# Design review: a minibinder against a reductase-activating protein

A site made mostly of loops poses an awkward chemical problem. Its serines and exposed backbone need hydrogen-bond partners to replace the water they lose, and it offers few hydrophobic side chains to bury. Here such a site, on the anaerobic ribonucleoside-triphosphate reductase-activating protein from Oscillospiraceae, faced a helical minibinder of 91 residues. All structures and outcomes below are computed predictions, untested by experiment.

Target sequence: MECNICLMDITYSSSVDGTGFRDVLFVAGCPHRCEGCHNPKTWDFNAGKKVNCDEIFLNLNKSSITNVTFSGGEPFCQAEALLYLARRIKKETKKTIWIYSGYLFEEIILDKIKLNLLKECDVLVDGKFEKDKKGLNLKFKGSENQRIIDIKKSLKENKVILF

Starting binder: GETREEYVRRIKRYAERMIYFLQNGDFDRIREVLHQLFYRARIRNRRARRLFRRLDRLLANKGGYNRYDRRYLQILSQYLRQLIEYVMQQR

The predicted pose of the binder on its target:
Amino acid sequence: MECNICLMDITYSSSVDGTGFRDVLFVAGCPHRCEGCHNPKTWDFNAGKKVNCDEIFLNLNKSSITNVTFSGGEPFCQAEALLYLARRIKKETKKTIWIYSGYLFEEIILDKIKLNLLKECDVLVDGKFEKDKKGLNLKFKGSENQRIIDIKKSLKENKVILF
Amino acid sequence: GETREEYVRRIKRYAERMIYFLQNGDFDRIREVLHQLFYRARIRNRRARRLFRRLDRLLANKGGYNRYDRRYLQILSQYLRQLIEYVMQQR
Repeated sequence: MECNICLMDITYSSSVDGTGFRDVLFVAGCPHRCEGCHNPKTWDFNAGKKVNCDEIFLNLNKSSITNVTFSGGEPFCQAEALLYLARRIKKETKKTIWIYSGYLFEEIILDKIKLNLLKECDVLVDGKFEKDKKGLNLKFKGSENQRIIDIKKSLKENKVILF
Repeated sequence: GETREEYVRRIKRYAERMIYFLQNGDFDRIREVLHQLFYRARIRNRRARRLFRRLDRLLANKGGYNRYDRRYLQILSQYLRQLIEYVMQQR
């Protein structure tokens, strides 16, 4: 009942945050403090608003042609709340879930709560933004060091398998 | 006759093709699919025709916008989704 996400914004129908039309949750709170971060406002958990997870689900489910992306600050800092939301999305829709994180796949799988959220997602874009590796034509990532990871295959193979 | 479910599925396939081409930078193919949608869904409503014309003009890019610009791409994807939702609801 008391599932809330500290949310900066939702960007609807993005074409740049994963395959297909994406509704993108930008969560508040990020511990990474990357040099050149495009959204330093997201570092502070108090910068966003607490929004009920079921209300967020209803907003995301308004369109039958969009999918979902978890982004913003650091989604894995709100893994329990996002897990609730992800499970509802997977139970009640056929939407795919992309998730962006400054943590690496190898780090995420060592934390039980983060792993539970990861298991409910389809694609992980991992790695911190690195200004000196920024690319002009990079699709769905900001810098070359970031990886676009097929979550299900990677968990099955116990190693990073790219999407 | 085509059922409503079959109609909606057909319109969603147009949406999938257009966003695929957008994400691969193939604006000419988006325009082709957009025109196919217009004819095959028999869009006659004045609002839908206005949105179609606005999309077609943006995709032709006679204004010379940078096609990698996030704002240009975001406006396109939002208008594409709006048109598709309207067309799905038409029947």

Binder helices 1 and 4 met the target's Tyr12–Phe21 loop, its Ser63–Ile65 stretch, and its Lys139 and Phe140. Each mutant was made from the best design so far, the incumbent, and compared with it.

## Helices 1 and 4 across the target loops

The first mutant combined Q74Y and I84V in helix 4. Binder Gln74 had hydrogen-bonded to the backbone of target Tyr12, and binder Ile84 had rested against target Ile65. The mutant was predicted to roughly preserve affinity, and the incumbent stayed. The tyrosine lost the hydrogen bond and only grazed target Thr11 and Tyr12, while the valine still reached target Ile65. Neither that bond nor isoleucine's extra carbon seemed essential.

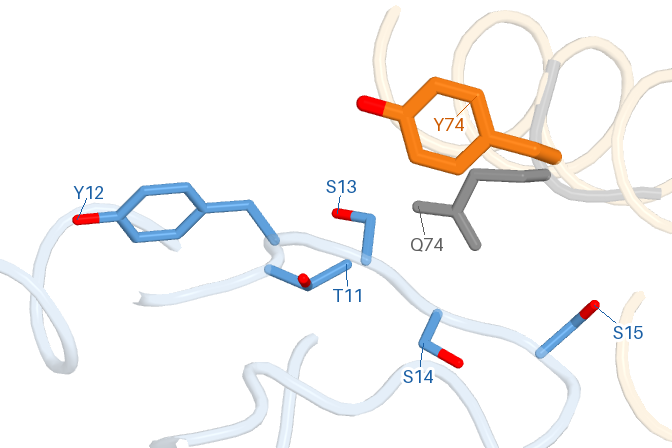
Q74Y is shown with the old side chain in gray, the new one in orange, and target Thr11 through Ser15 in blue. Throughout, dashed lines are the polar contacts of just the one model drawn; the text counts only contacts that most of the models share.

I19V shortened binder Ile19, a helix 1 residue lying against target Ser15, Gly20 and Phe21. With this edit, the binder was expected to underperform the incumbent. Valine kept target Gly20 and Phe21 but lost Ser15. Binder Ser77 moved its hydrogen bond from the target's Ser13 backbone to its Ser15, and binder Arg81 left target Phe21. Isoleucine's reach probably helped seat the loop.

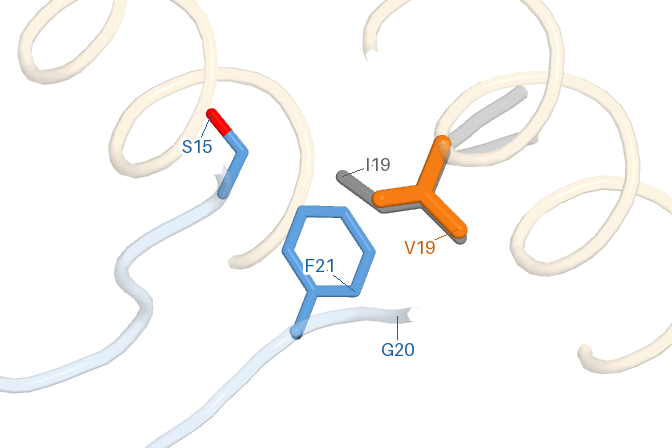
I19V is shown beside target Ser15, Gly20 and Phe21.

Q23M and R81E changed both helices. Binder Gln23 had hydrogen-bonded to the backbone of target Ser15, Gly18 and Gly20, touched target Thr19 and Phe140, and bonded through its own backbone to target Lys139. Binder Arg81 had bonded to target Ser13 and lain along target Phe21, Ile65 and Thr66. The predicted effect on binding was strongly negative.

Methionine merely leaned on target Lys139 and Phe140, whereas glutamate kept arginine's partners and added a bond to target Ser63. Methionine cannot replace an amide's bonds to backbone, which was a likely cost, although neither edit was tried alone.

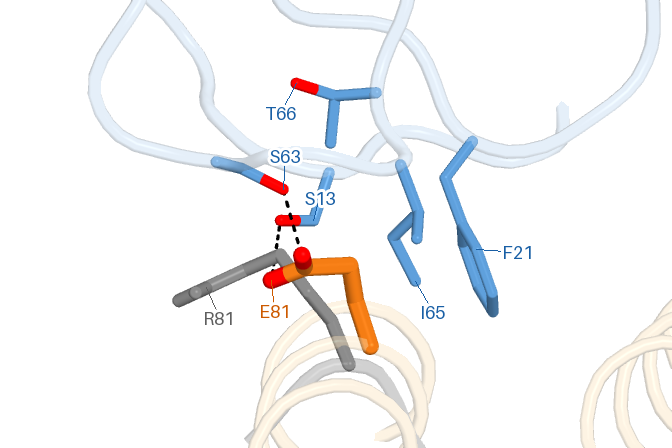
R81E is shown with target Ser13, Phe21, Ser63, Ile65 and Thr66.

## The helix 1 face opposite target Phe21

The next mutant paired A15L with I19V. Binder Ala15 had only brushed target Phe21 and Ile65, one turn from where binder Ile19 met target Ser15, Gly20 and Phe21. In summary, the prediction was a large setback. Leucine made fuller contact with target Phe21 and Ile65, but valine again missed target Ser15, and binder Lys12 lost its bond to target Ser64. Since I19V alone had cost less, the leucine probably added harm by crowding the interface.

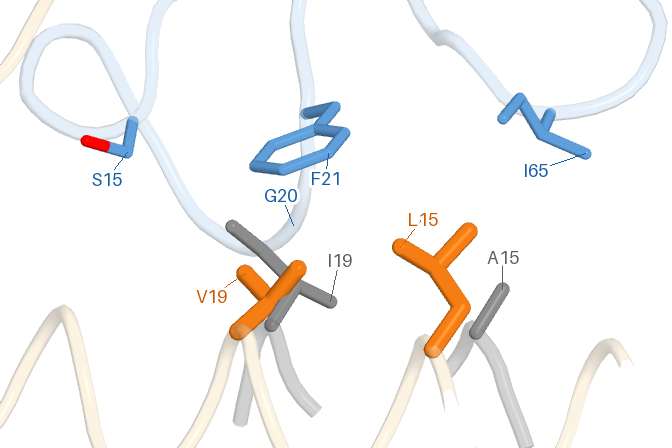
A15L and I19V are shown with target Ser15, Gly20, Phe21 and Ile65.

A15V changed only that alanine, with its faint contacts to target Phe21 and Ile65. Judged against the incumbent, the modelled effect on binding was a large reduction. The complex could not be placed reliably, so no contacts explain the result. A branched side chain may simply have needed more room than this position offered.

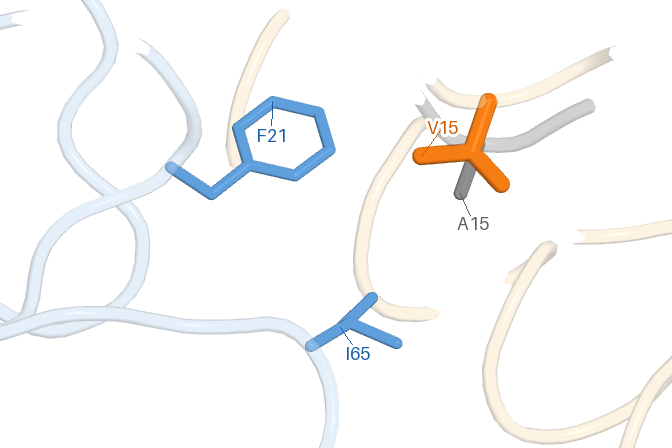
A15V is shown with target Phe21 and Ile65.

I19N came with Y68N. Binder Ile19 had covered target Ser15, Gly20 and Phe21, while Tyr68, in a binder loop, had skimmed target Asn137. After these edits, predicted affinity was far lower. Binder Asn19 hydrogen-bonded to target Ser15 and the Gly20 backbone, and binder Asn68 had no lasting partner. The new bonds may not have repaid the cost of burying a polar amide beside a phenyl ring, though the loop edit could have contributed.

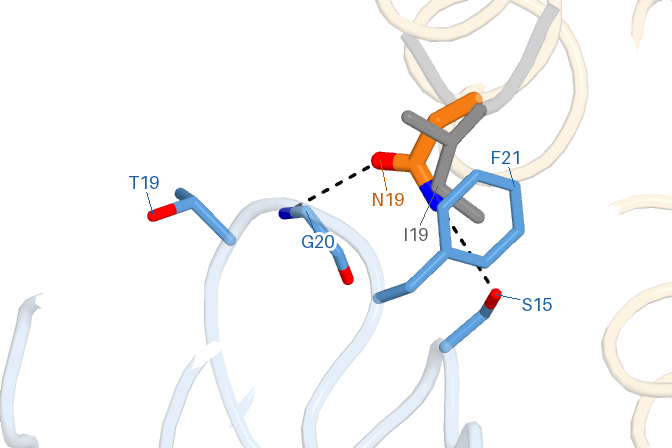
I19N is shown with target Ser15, Thr19, Gly20 and Phe21.

I19L and E85S altered the same isoleucine and binder Glu85, which had bonded from helix 4 to target Ser63. This mutant was predicted to lower affinity sharply. Leucine, like valine, kept target Gly20 and Phe21 but missed Ser15. Serine lost the bond to target Ser63, and binder Lys12 came away from target Ser64 and Ile65. Either the altered branching or the shorter polar side chain could have been responsible.

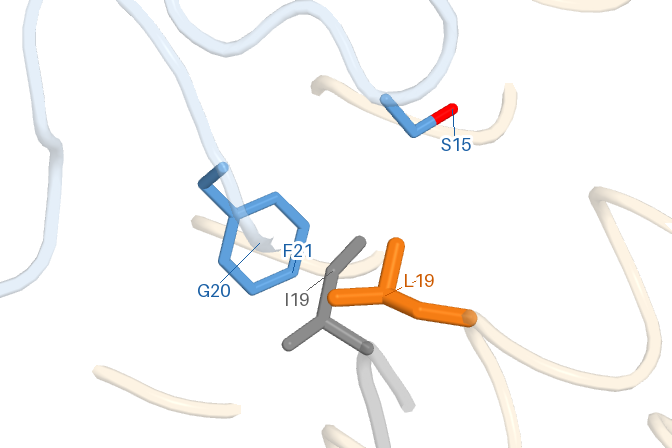
I19L is shown beside target Ser15, Gly20 and Phe21.

## Helix 4 and the rim around target Ile65

L73I and R81N both lay in helix 4. Binder Leu73 had lightly touched target Ser15 and Val16, and binder Arg81 had spanned target Ser13, Phe21, Ile65 and Thr66. With this pair included, the binder was expected to fall far behind the incumbent. The isoleucine stayed marginal. Asparagine kept the bond to target Ser13 but lost target Thr66, and binder Ser77 slipped off target Phe21. These modest changes did not readily explain so large a drop.

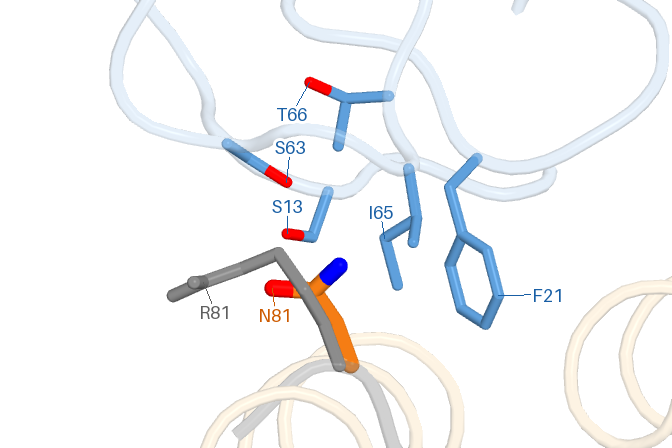
R81N is shown with target Ser13, Phe21, Ser63, Ile65 and Thr66.

I84W enlarged binder Ile84, which had sat against target Ile65. Its computed effect on binding was strongly negative. Tryptophan still met that residue, but binder Glu85, Arg81 and Gln23 lost, respectively, a bond to target Ser63 and packing with target Phe21 and Ser15. Given that valine had been tolerated here, the bulky indole probably disturbed the fit of the whole binder.

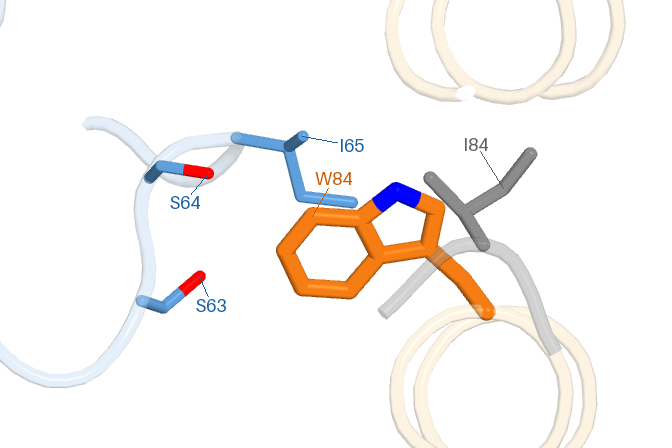
I84W is shown beside target Ser63, Ser64 and Ile65.

K12L was combined with Q78M. Binder Lys12 in helix 1 had bonded to target Ser64 and lain against target Ile65, while binder Gln78 in helix 4 had grazed target Tyr12 and Ser13. The prediction amounted to a setback. Leucine lost the bond and scarcely reached target Ile65, and methionine remained peripheral. Binder Gln23 also lost its bond to the target's Gly18 backbone. Losing lysine's length and polar tip was the likelier cause, though it was not isolated.

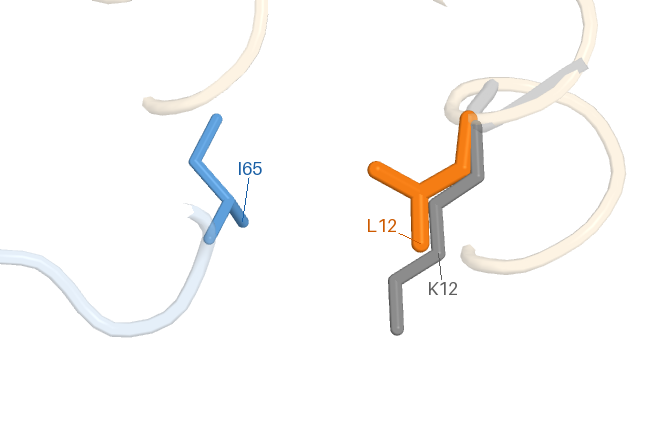
K12L is shown near target Ile65, with the old binder laid onto the new pose.

S77T came with E85S. Binder Ser77 had bonded to the backbone of target Ser13 and touched target Phe21, and binder Glu85 had bonded to target Ser63. Relative to the incumbent, predicted binding was greatly reduced. Threonine bonded to target Ser15 instead, and the new serine made no stable contact. Both mutants carrying E85S fared badly, suggesting that the glutamate mattered, but threonine's added methyl may also have crowded the loop.

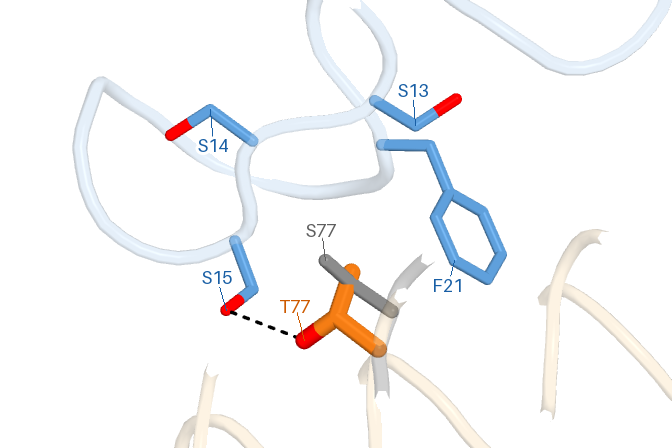
S77T is shown with target Ser13, Ser14, Ser15 and Phe21.

## Around target Ser15 and Phe21, and out to Asn137

I19V returned alongside Q36E. Binder Ile19 had contacted target Ser15, Gly20 and Phe21, whereas binder Gln36 in helix 2 had no persistent target contact. After these edits, computed affinity was lower. Glutamate found no partner, and valine again lost target Ser15. The outcome resembled that of I19V alone, so the valine probably accounted for it.

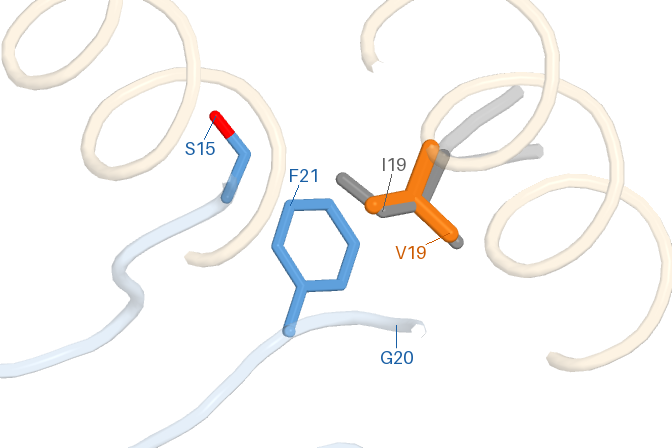
I19V is shown with target Ser15, Gly20 and Phe21.

A15G removed the methyl group with which binder Ala15 had brushed target Phe21 and Ile65. The mutant was predicted to enhance affinity and became the incumbent. Glycine retained only a faint contact with target Phe21. It usually destabilizes a helix, but together with the leucine and valine results, this gain suggested that clearance mattered more here.

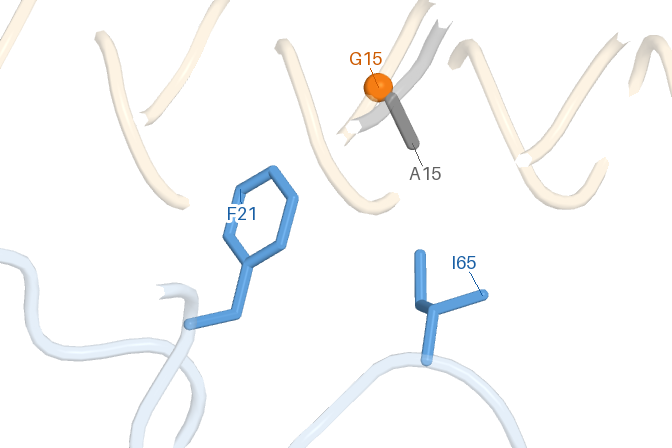
A15G is shown with target Phe21 and Ile65.

S77G and R81A were then made on the design carrying A15G. Binder Ser77 had bonded to the backbone of target Ser13, and binder Arg81 had bonded to that same serine while touching target Phe21, Ile65 and Thr66. With both edits included, the binder was expected to outbind the incumbent, and both were carried forward.

Those hydrogen bonds disappeared. Glycine only skimmed the loop, and alanine rested on target Phe21. Elsewhere, the backbone of binder Leu73 gained a bond to target Ser15, and binder Gln74 traded the target's Tyr12 backbone for its Ser14. Smaller side chains plausibly let helix 4 settle against the loop, although the credit cannot be divided between them.

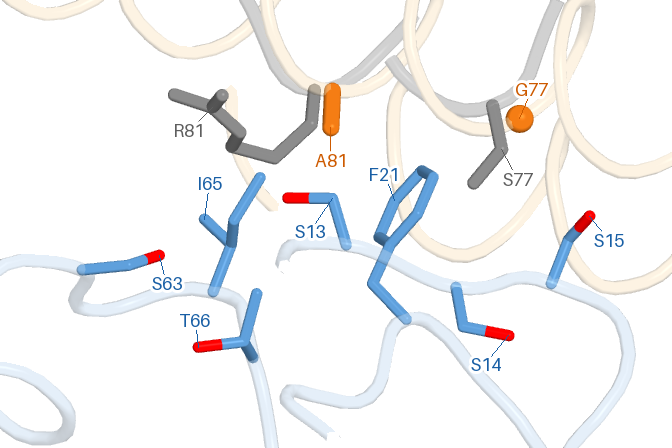
S77G and R81A are shown with target Ser13, Ser14, Ser15, Phe21 and Ile65.

Y68R replaced the binder's loop residue Tyr68, which now lay against target Asn137. The predicted effect on binding was about neutral, and the edit was not kept. Arginine maintained the contact and added a hydrogen bond to the same asparagine. At the edge of an interface, competition from water and the cost of ordering a flexible side chain may cancel such a gain.

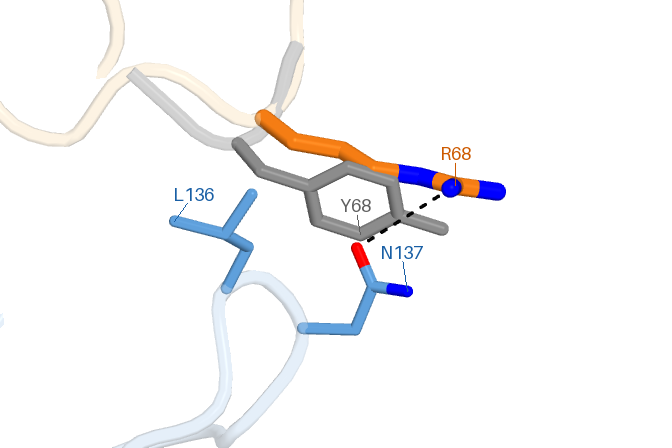
Y68R is shown beside target Leu136 and Asn137.

## The whole interface

The best design carried A15G, S77G and R81A. It was predicted to bind far better than the starting design, and its interface was modelled with confidence.

Final binder: GETREEYVRRIKRYGERMIYFLQNGDFDRIREVLHQLFYRARIRNRRARRLFRRLDRLLANKGGYNRYDRRYLQILGQYLAQLIEYVMQQR

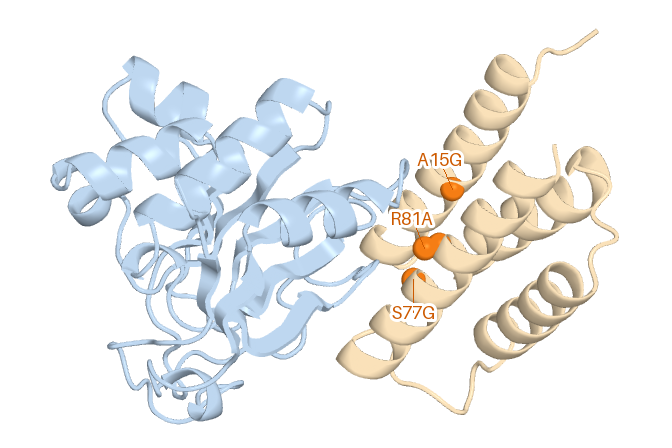
The final complex is shown with the target in pale blue, the binder in pale orange, and the side chains that differ from the start as orange spheres.

The predictions favored a binder that left room around target Phe21, with glycine at binder position 15 and the glycine–alanine pair at 77 and 81. Nearby, they favored isoleucine at 19, reaching target Ser15, Gly20 and Phe21, and glutamine at 23, whose amide satisfied the target loop's backbone. Around target Ile65, they favored a moderate aliphatic residue at binder position 84, flanked by the long polar binder residues Lys12 and Glu85 bonding to target Ser64 and Ser63. The support for binder positions 12, 23 and 85 came only from paired edits.

The predictions disfavored added bulk at binder positions 15 and 84, and every mutant that replaced binder Ile19. Extra contacts at an edited residue were a poor guide on their own. Small side chains facing target Phe21, with the surrounding anchors left intact, gave the best predicted binding.